Fitting a minibinder to an Aspergillus ABM domain-containing protein

How does a small protein grip a surface where oily side chains lie among long, charged ones? Covering a nonpolar group frees it from water, but covering a charge is costly unless a partner replaces that water. This largely helical site on an ABM domain-containing protein from Aspergillus poses that problem, mixing leucine, alanine and phenylalanine with lysine, arginine and glutamate.

The target sequence is: MSSDAIYNIVKLVPKPGKYDEVVEAFAALAKHIETHEPKTQIYFAIRPEGTDELIIVEKYTDAANLKEHALTQEFKNFSRRLAPCLAQPPEMKRSKFLTGFDGRSKI

The starting binder, with 83 residues and four helices, is: NNNAEEEKYLKGESPEELKQAILFLAKMFYWQLKNADIPEKEGDSPREKRFKRIARTLRILIRQLEKGEITPQVANARLNAVL

Computed backbone of the complex, before any changes:
């Protein structure tokens, strides 16, 4: 089951003055996903220190989950809001789990 | 009503700004769907066929816009239609 999981690592670089708008757009999308897309297991953004960049970490149950997510109206709305805000194309690395852990069991 | 919201975010851009926004969008959707960029097959579900058609259309759209074969306005209309 976990061998089907897809991880995406995405780098977004907002235009000057657009950082807060990109964060707001992402936050709205992430809230929707958390509530309505339970197959999407990880969906957050982090800021590399000393930058005005976002690194987004995503985990999907499988490729079908990822493709269905990409075609939701909420992702379309987010993408259109985001497009004029970016200084460069998104950098995207589709990945498979290699090693380590991404959740901690409570014992 | 979703088309109206989509137009709101891109309306009023200069032609060059619109071109760059459309390229960013098309490339982002293409990368989400690119494993579906293969020919349709007998036995594909309607959903699989849709993924494949969208990915193929996006690839063509990106190429045409980058080469200047279509205007940003035409590219935007086609992007809205395929998504």
């Amino acid at each position: 089951m976990s061998s089907d999981a897809i991880y995406n690592i995405v780098k977004l670089v907002p235009k000057p003055g657009k950082y807060d708008e990109v964060v707001e757009a992402f936050a709205a999308l992430a809230k929707h996903i958390e509530t309505h897309e339970p197959k999407t297991q990880i969906y957050f953004a982090i800021r590399p220190e000393g930058t005005d960049e976002l690194i987004i970490v995503e985990k999907y149950t499988d490729a079908a989950n990822l493709k269905e997510h990409a075609l939701t109206q909420e992702f379309k709305n987010f993408s259109r809001r985001l497009a004029p805000c970016l200084a460069q194309p998104p950098e995207m690395k589709r990945s498979k789990f290699l090693t380590g852990f991404d959740g901690r069991s409570k014992i | 009503n979703n088309n109206a919201e989509e137009e709101k975010y891109l309306k009023g851009e200069s032609p060059e700004e619109l071109k760059q926004a459309i390229l960013f969008l098309a490339k982002m959707f293409y990368w989400q769907l690119k494993n579906a960029d293969i020919p349709e097959k007998e036995g594909d579900s309607p959903r699989e066929k849709r993924f494949k058609r969208i990915a193929r259309t996006l690839r063509i759209l990106i190429r045409q816009l980058e080469k200047g074969e279509i205007t940003p306005q035409v590219a935007n209309a086609r992007l809205n239609a395929v998504l």

All structures and binding changes here are computed predictions, and none was measured. Each design makes one edit to the reference, meaning the best binder so far.

What does Leu83→Glu do at the binder's very end? Predicted affinity hardly moves, so the starting binder remains the reference. Leucine rests against target Lys76 and makes a backbone hydrogen bond to it, whereas glutamate only grazes it. Opposite charges can be neighbours without pairing, and the original contact seems to contribute little.

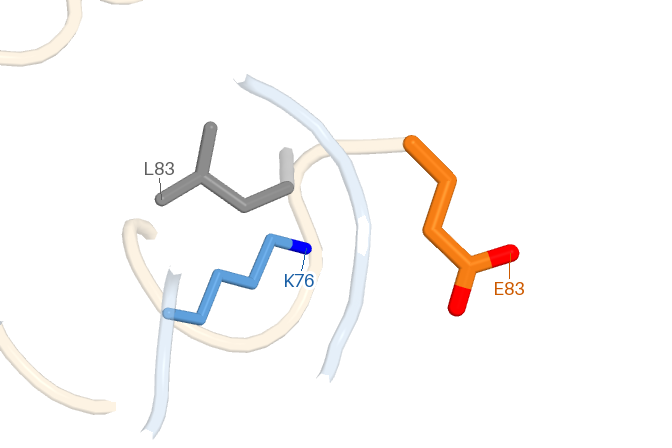
Leu83→Glu near target Lys76, with the old binder laid onto the new pose, the old side chain gray, the new one orange and target residues blue. Dashes in these pictures mark polar contacts in a single prediction; the text goes by what most predictions agree on, which may be fewer bonds.

How does Asn35→Asp fare in the binder's second helix? Predicted affinity rises sharply, and this design becomes the reference. Asparagine only brushes target Arg94, while aspartate forms a salt bridge with target Lys67. The two side chains are nearly the same size, so the gain probably comes from placing a negative charge near these basic residues.

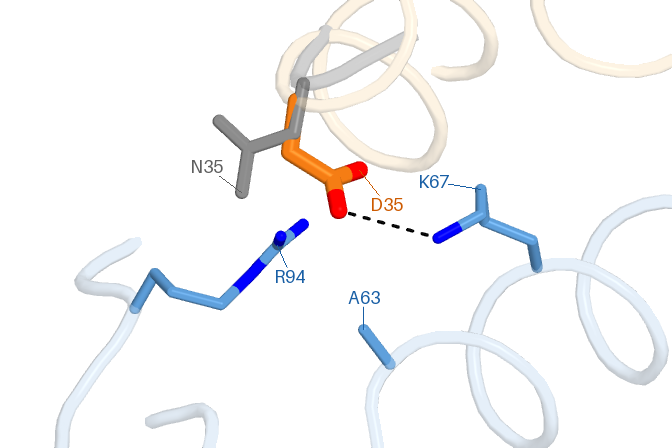
Asn35→Asp with target Ala63, Lys67 and Arg94.

What follows from Arg47→Lys in the third helix? Computed binding stays about level, and the reference keeps arginine. Both residues lie against target Glu68, with lysine forming a salt bridge in this comparison. Arginine makes that bridge in the starting model, which suggests that either positive side chain can serve.

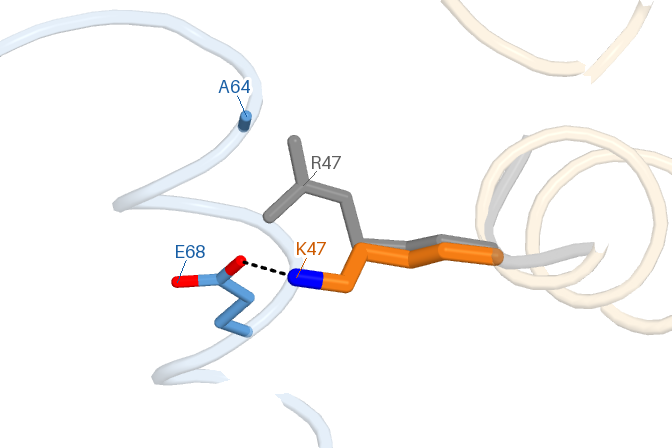
Arg47→Lys with target Ala64 and Glu68.

What is the effect of Leu79→Arg in the fourth helix? It is predicted to weaken binding and is not kept. Neither residue holds a lasting contact with the target, yet binder Leu25 and Asn80 lose their contacts with target Arg80, and binder Leu83 no longer rests on target Lys76. A long, charged side chain may disturb how the binder's own helices sit together.

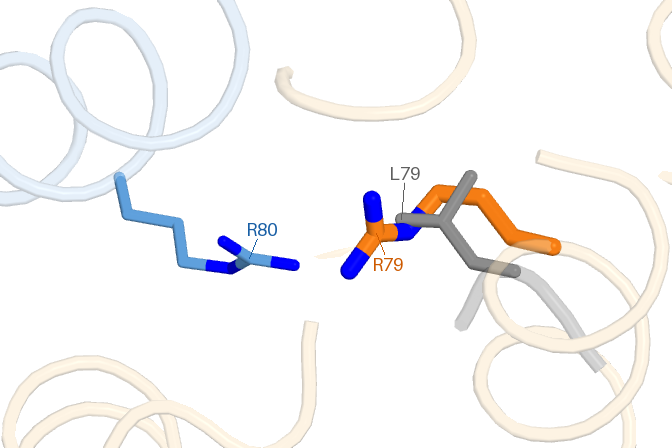
Leu79→Arg with target Arg80.

How does the second helix take Ala36→Gly? The design underperforms in silico, so alanine stays. Its faint contact with target Lys67 disappears with the methyl group. That small loss may not be the whole explanation, since glycine also makes a backbone more flexible and tends to destabilize helices.

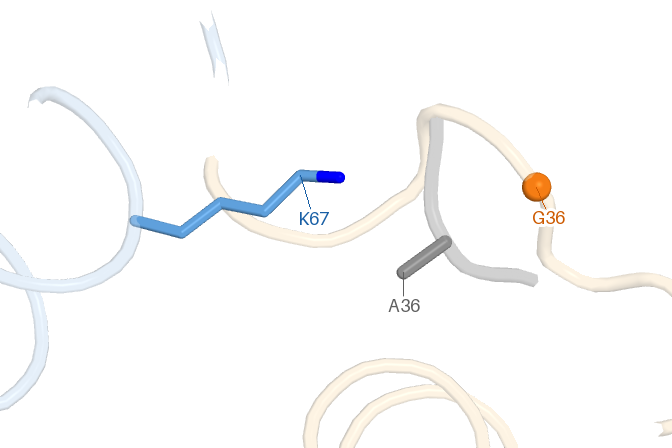
Ala36→Gly with target Lys67.

What happens with Phe51→Gln in the third helix? Computed binding goes down, and the reference stands. The ring lies across target Lys67, Glu68 and Leu71, while glutamine retains only Lys67. Binder Arg50 also comes close to the like charge of target Lys76. Lysine and glutamate have hydrocarbon stems beneath their charged tips, and a ring plausibly covers these better than a polar amide does.

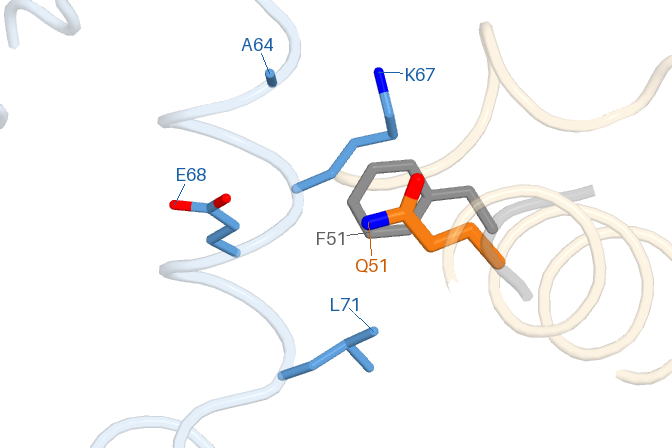
Phe51→Gln with target Ala64, Lys67, Glu68 and Leu71.

Where does Phe24→Tyr, in the second helix, leave the design? Its predicted effect is roughly neutral, and phenylalanine stays. The ring keeps target Leu86 but trades Ala83 and Pro90 for Gln88 and Pro89. Elsewhere, contacts form with target Leu82 and Pro84 while others lapse, including the bridge from binder Asp35 to target Lys67. The gains and losses may offset each other.

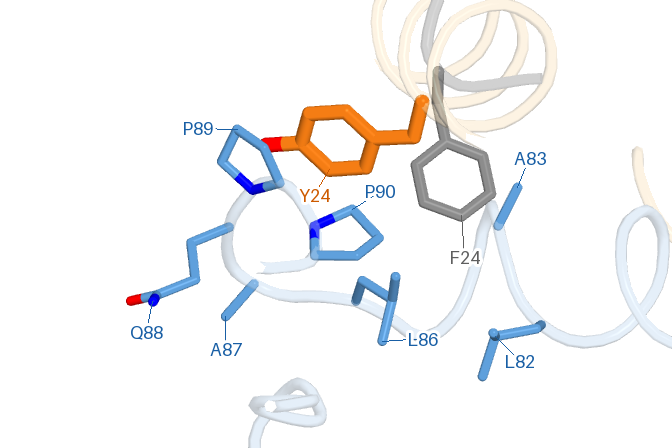
Phe24→Tyr with target Ala83, Leu86, Gln88, Pro89 and Pro90.

What about Ala21→Val, earlier in the same helix? Predicted affinity is essentially unchanged, as is the reference. Both side chains merely skim target Ala83, so the added bulk finds no substantial new surface to cover.

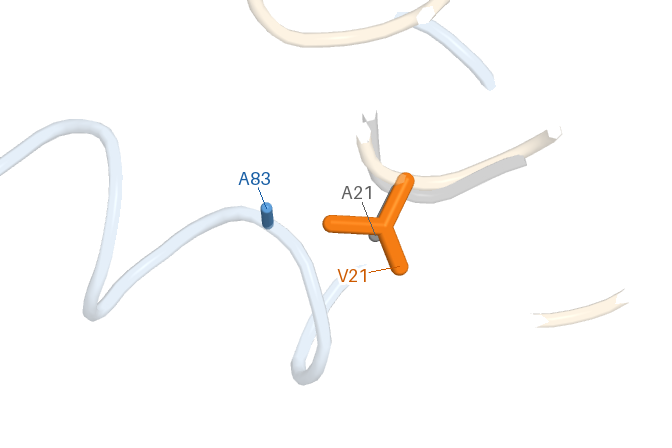
Ala21→Val with target Ala83.

What comes of Leu33→Ser in the second helix? The predicted effect is strongly negative, and the edit is dropped. Leucine sits against target Lys67 and Leu71, but with serine the binder cannot be placed reliably, so its contacts cannot be read. A small polar group probably leaves an important nonpolar patch uncovered.

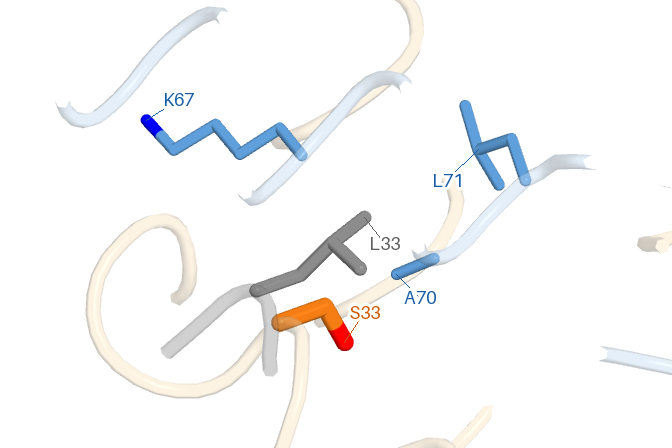
Leu33→Ser with target Lys67, Ala70 and Leu71.

How does the neighbouring edit Gln32→Ile compare? It outperforms the reference in silico and is carried forward alongside Asp35. Glutamine touches target Ala70, whereas isoleucine reaches Leu66 and Phe75 as well, and both make a backbone hydrogen bond to target Arg94. Binder Met28 also shifts from target Ser79 to Phe75 and Met92. These nonpolar surroundings appear to suit a hydrocarbon better than an amide.

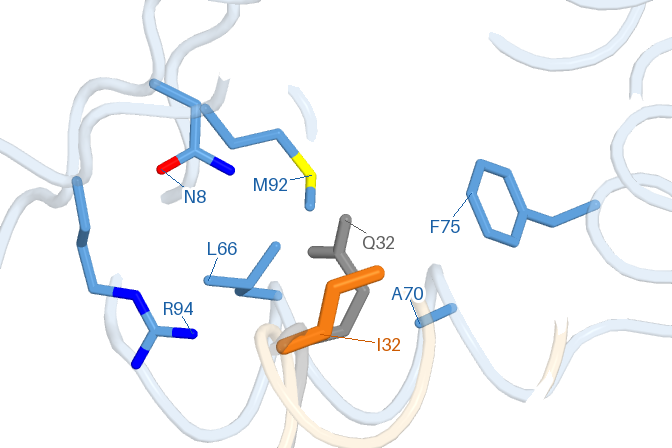
Gln32→Ile with target Leu66, Ala70, Phe75, Met92 and Arg94.

What does Phe51→Ile do in the third helix? Predicted affinity falls, so phenylalanine remains. In the current reference the ring spans target Ala64, Lys67, Glu68 and Leu71, of which isoleucine reaches only Lys67. Binder Arg47 also loses its contact and salt bridge with target Glu68. Being nonpolar seems insufficient here without the reach or flat face of a ring.

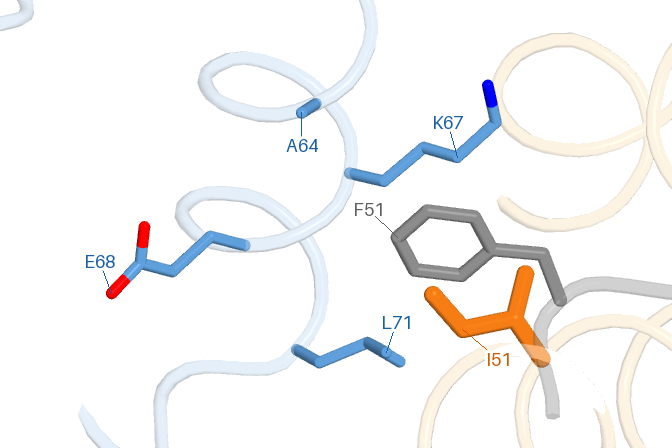
Phe51→Ile with target Ala64, Lys67, Glu68 and Leu71.

How does Leu33→Phe fare in the second helix? It is predicted to strengthen binding, and joins Ile32 and Asp35 in the reference. Leucine now contacts only target Lys67, while phenylalanine covers Leu71 too. Binder Ile32 gains contact with target Lys67, although binder Phe29 leaves target Lys76. Taken with the serine result, this suggests that position 33 benefits from ample nonpolar surface.

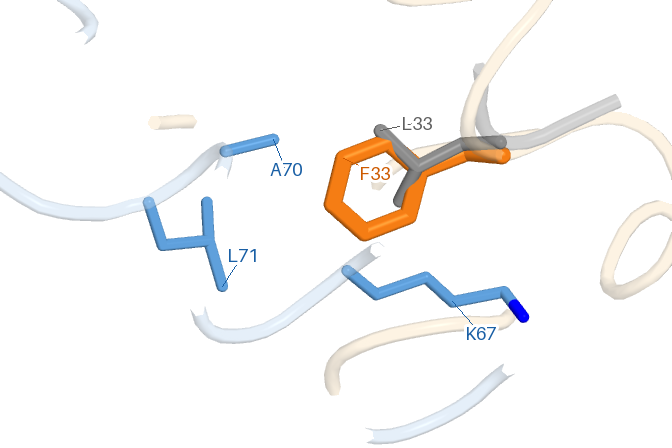
Leu33→Phe with target Lys67, Ala70 and Leu71.

What follows from Leu25→Ile in that helix? Computed binding holds about steady, and leucine is retained. Both isomers lie against target Ser79, Arg80 and Ala83, so the position of the branch seems unimportant. Binder Phe29 exchanges target Ser79 for Lys76, and binder Arg47 loses its bridge to target Glu68, with little net effect.

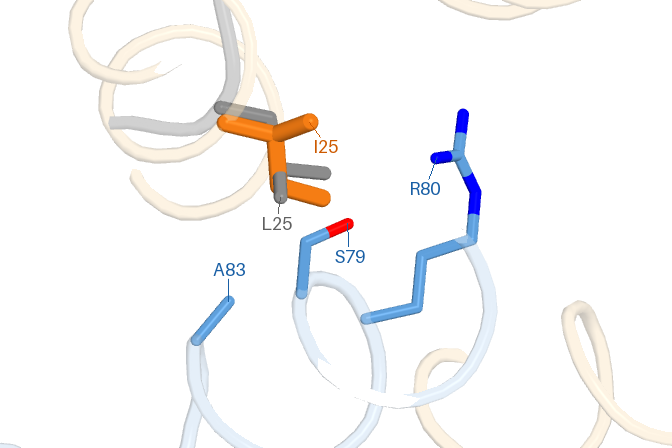
Leu25→Ile with target Ser79, Arg80 and Ala83.

What happens with Glu6→Gly in the first helix? The design roughly ties with the reference in silico and does not replace it. Glutamate's hydrogen bond to target Gln73 and salt bridge to target Arg80 give way to a backbone hydrogen bond with target Asn77. Binder Glu7 takes over the bridge to Arg80, which may explain why removing a well-connected side chain costs so little.

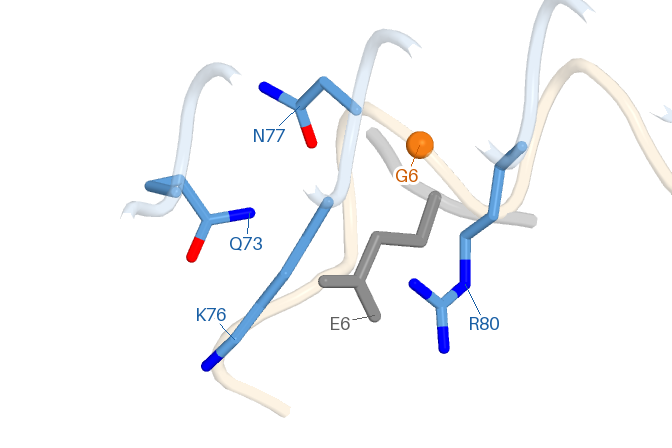
Glu6→Gly with target Gln73, Lys76, Asn77 and Arg80.

How does the second helix take Ile32→Val? The predicted effect is negligible, so isoleucine stays. Valine no longer reaches target Phe75, but it keeps target Leu66, Lys67 and Ala70 and the backbone bond to Arg94. The earlier gain over glutamine therefore probably owes more to nonpolar character than to touching Phe75.

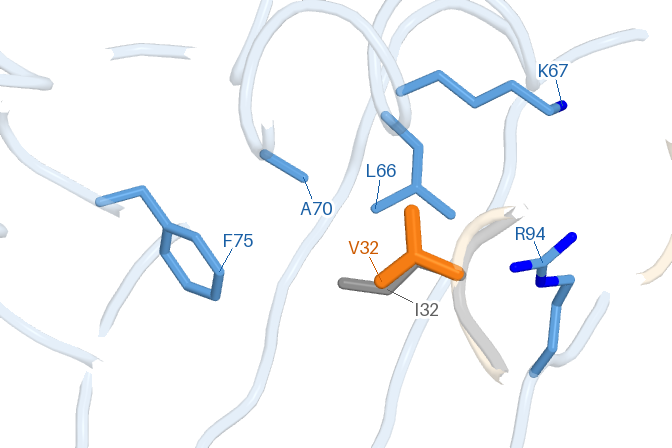
Ile32→Val with target Leu66, Lys67, Ala70, Phe75 and Arg94.

What comes of Phe51→Trp in the third helix? Predicted affinity stays much the same, and the reference stands. Tryptophan keeps target Ala64 and Lys67 but gives up Glu68 and Leu71. Binder Phe33 gains target Ala70, binder Ile32 leaves target Lys67, and binder Arg50 approaches target Lys76. The glutamine design also loses Glu68 and Leu71 and brings those like charges together, so these changes alone do not explain its decline. An aromatic face may be what matters.

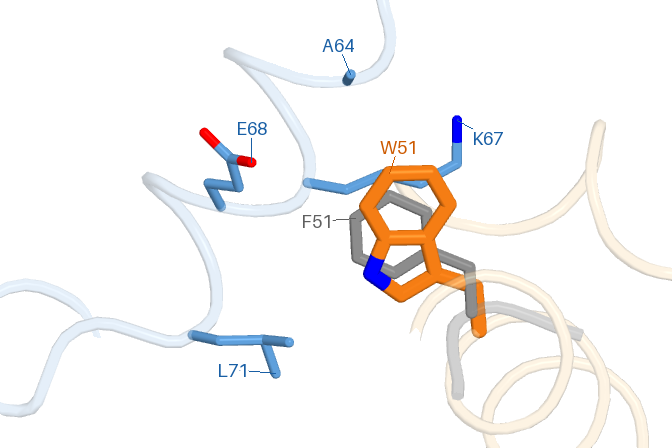
Phe51→Trp with target Ala64, Lys67, Glu68 and Leu71.

What is the effect of Glu5→Phe in the first helix? Computed binding scarcely changes, and the edit is not kept. Glutamate only brushes target Asn77, while the ring settles against target Arg80 and Ala83, and binder Lys8 and Tyr9 reach target Pro84. However, binder Asn2 and Glu6 give up contacts with target Gln73, and Glu6 no longer lies against Arg80. The helix seems to exchange one set of contacts for another of similar worth.

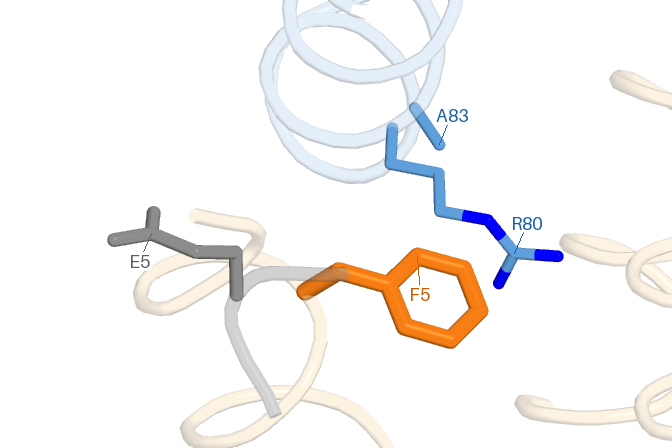
Glu5→Phe with target Arg80 and Ala83, with the old binder laid onto the new pose.

The best design overall combines Asn35→Asp, Gln32→Ile and Leu33→Phe. It far outperforms the starting binder in silico, and its interface is predicted with confidence.

Its sequence is: NNNAEEEKYLKGESPEELKQAILFLAKMFYWIFKDADIPEKEGDSPREKRFKRIARTLRILIRQLEKGEITPQVANARLNAVL

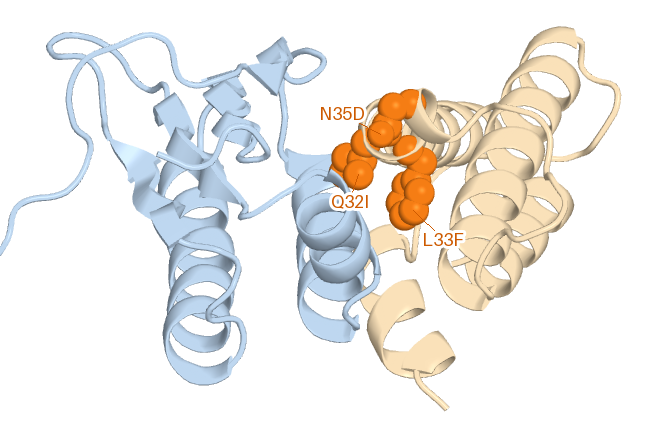
The whole final complex, with the target pale blue, the binder pale orange and the side chains that differ from the start as orange spheres.

What, then, does this target want from a binder? The predictions favor an interface centred on the second helix. Position 32 suits a branched hydrocarbon, isoleucine or valine, against target Leu66 and Ala70. Position 33 suits a large nonpolar group over target Lys67 and Leu71, with phenylalanine the best of those tried. Beside them, position 35 suits aspartate, which bridges both target Lys67 and Arg94 in the final model. From the third helix, position 51 favors an aromatic ring.

Binder Met28, Phe29 and Trp31 extend the modelled interface toward target Phe75 and Met92, though no edit tests them. Positions 24, 25 and 47 accept close chemical relatives, and the tested positions in the first helix and at the chain's end tolerate larger changes without gain. The predictions argue against a small polar residue at 33, loss of the ring at 51, glycine at 36 and arginine at 79, even though the last two positions have little or no direct contact with the target.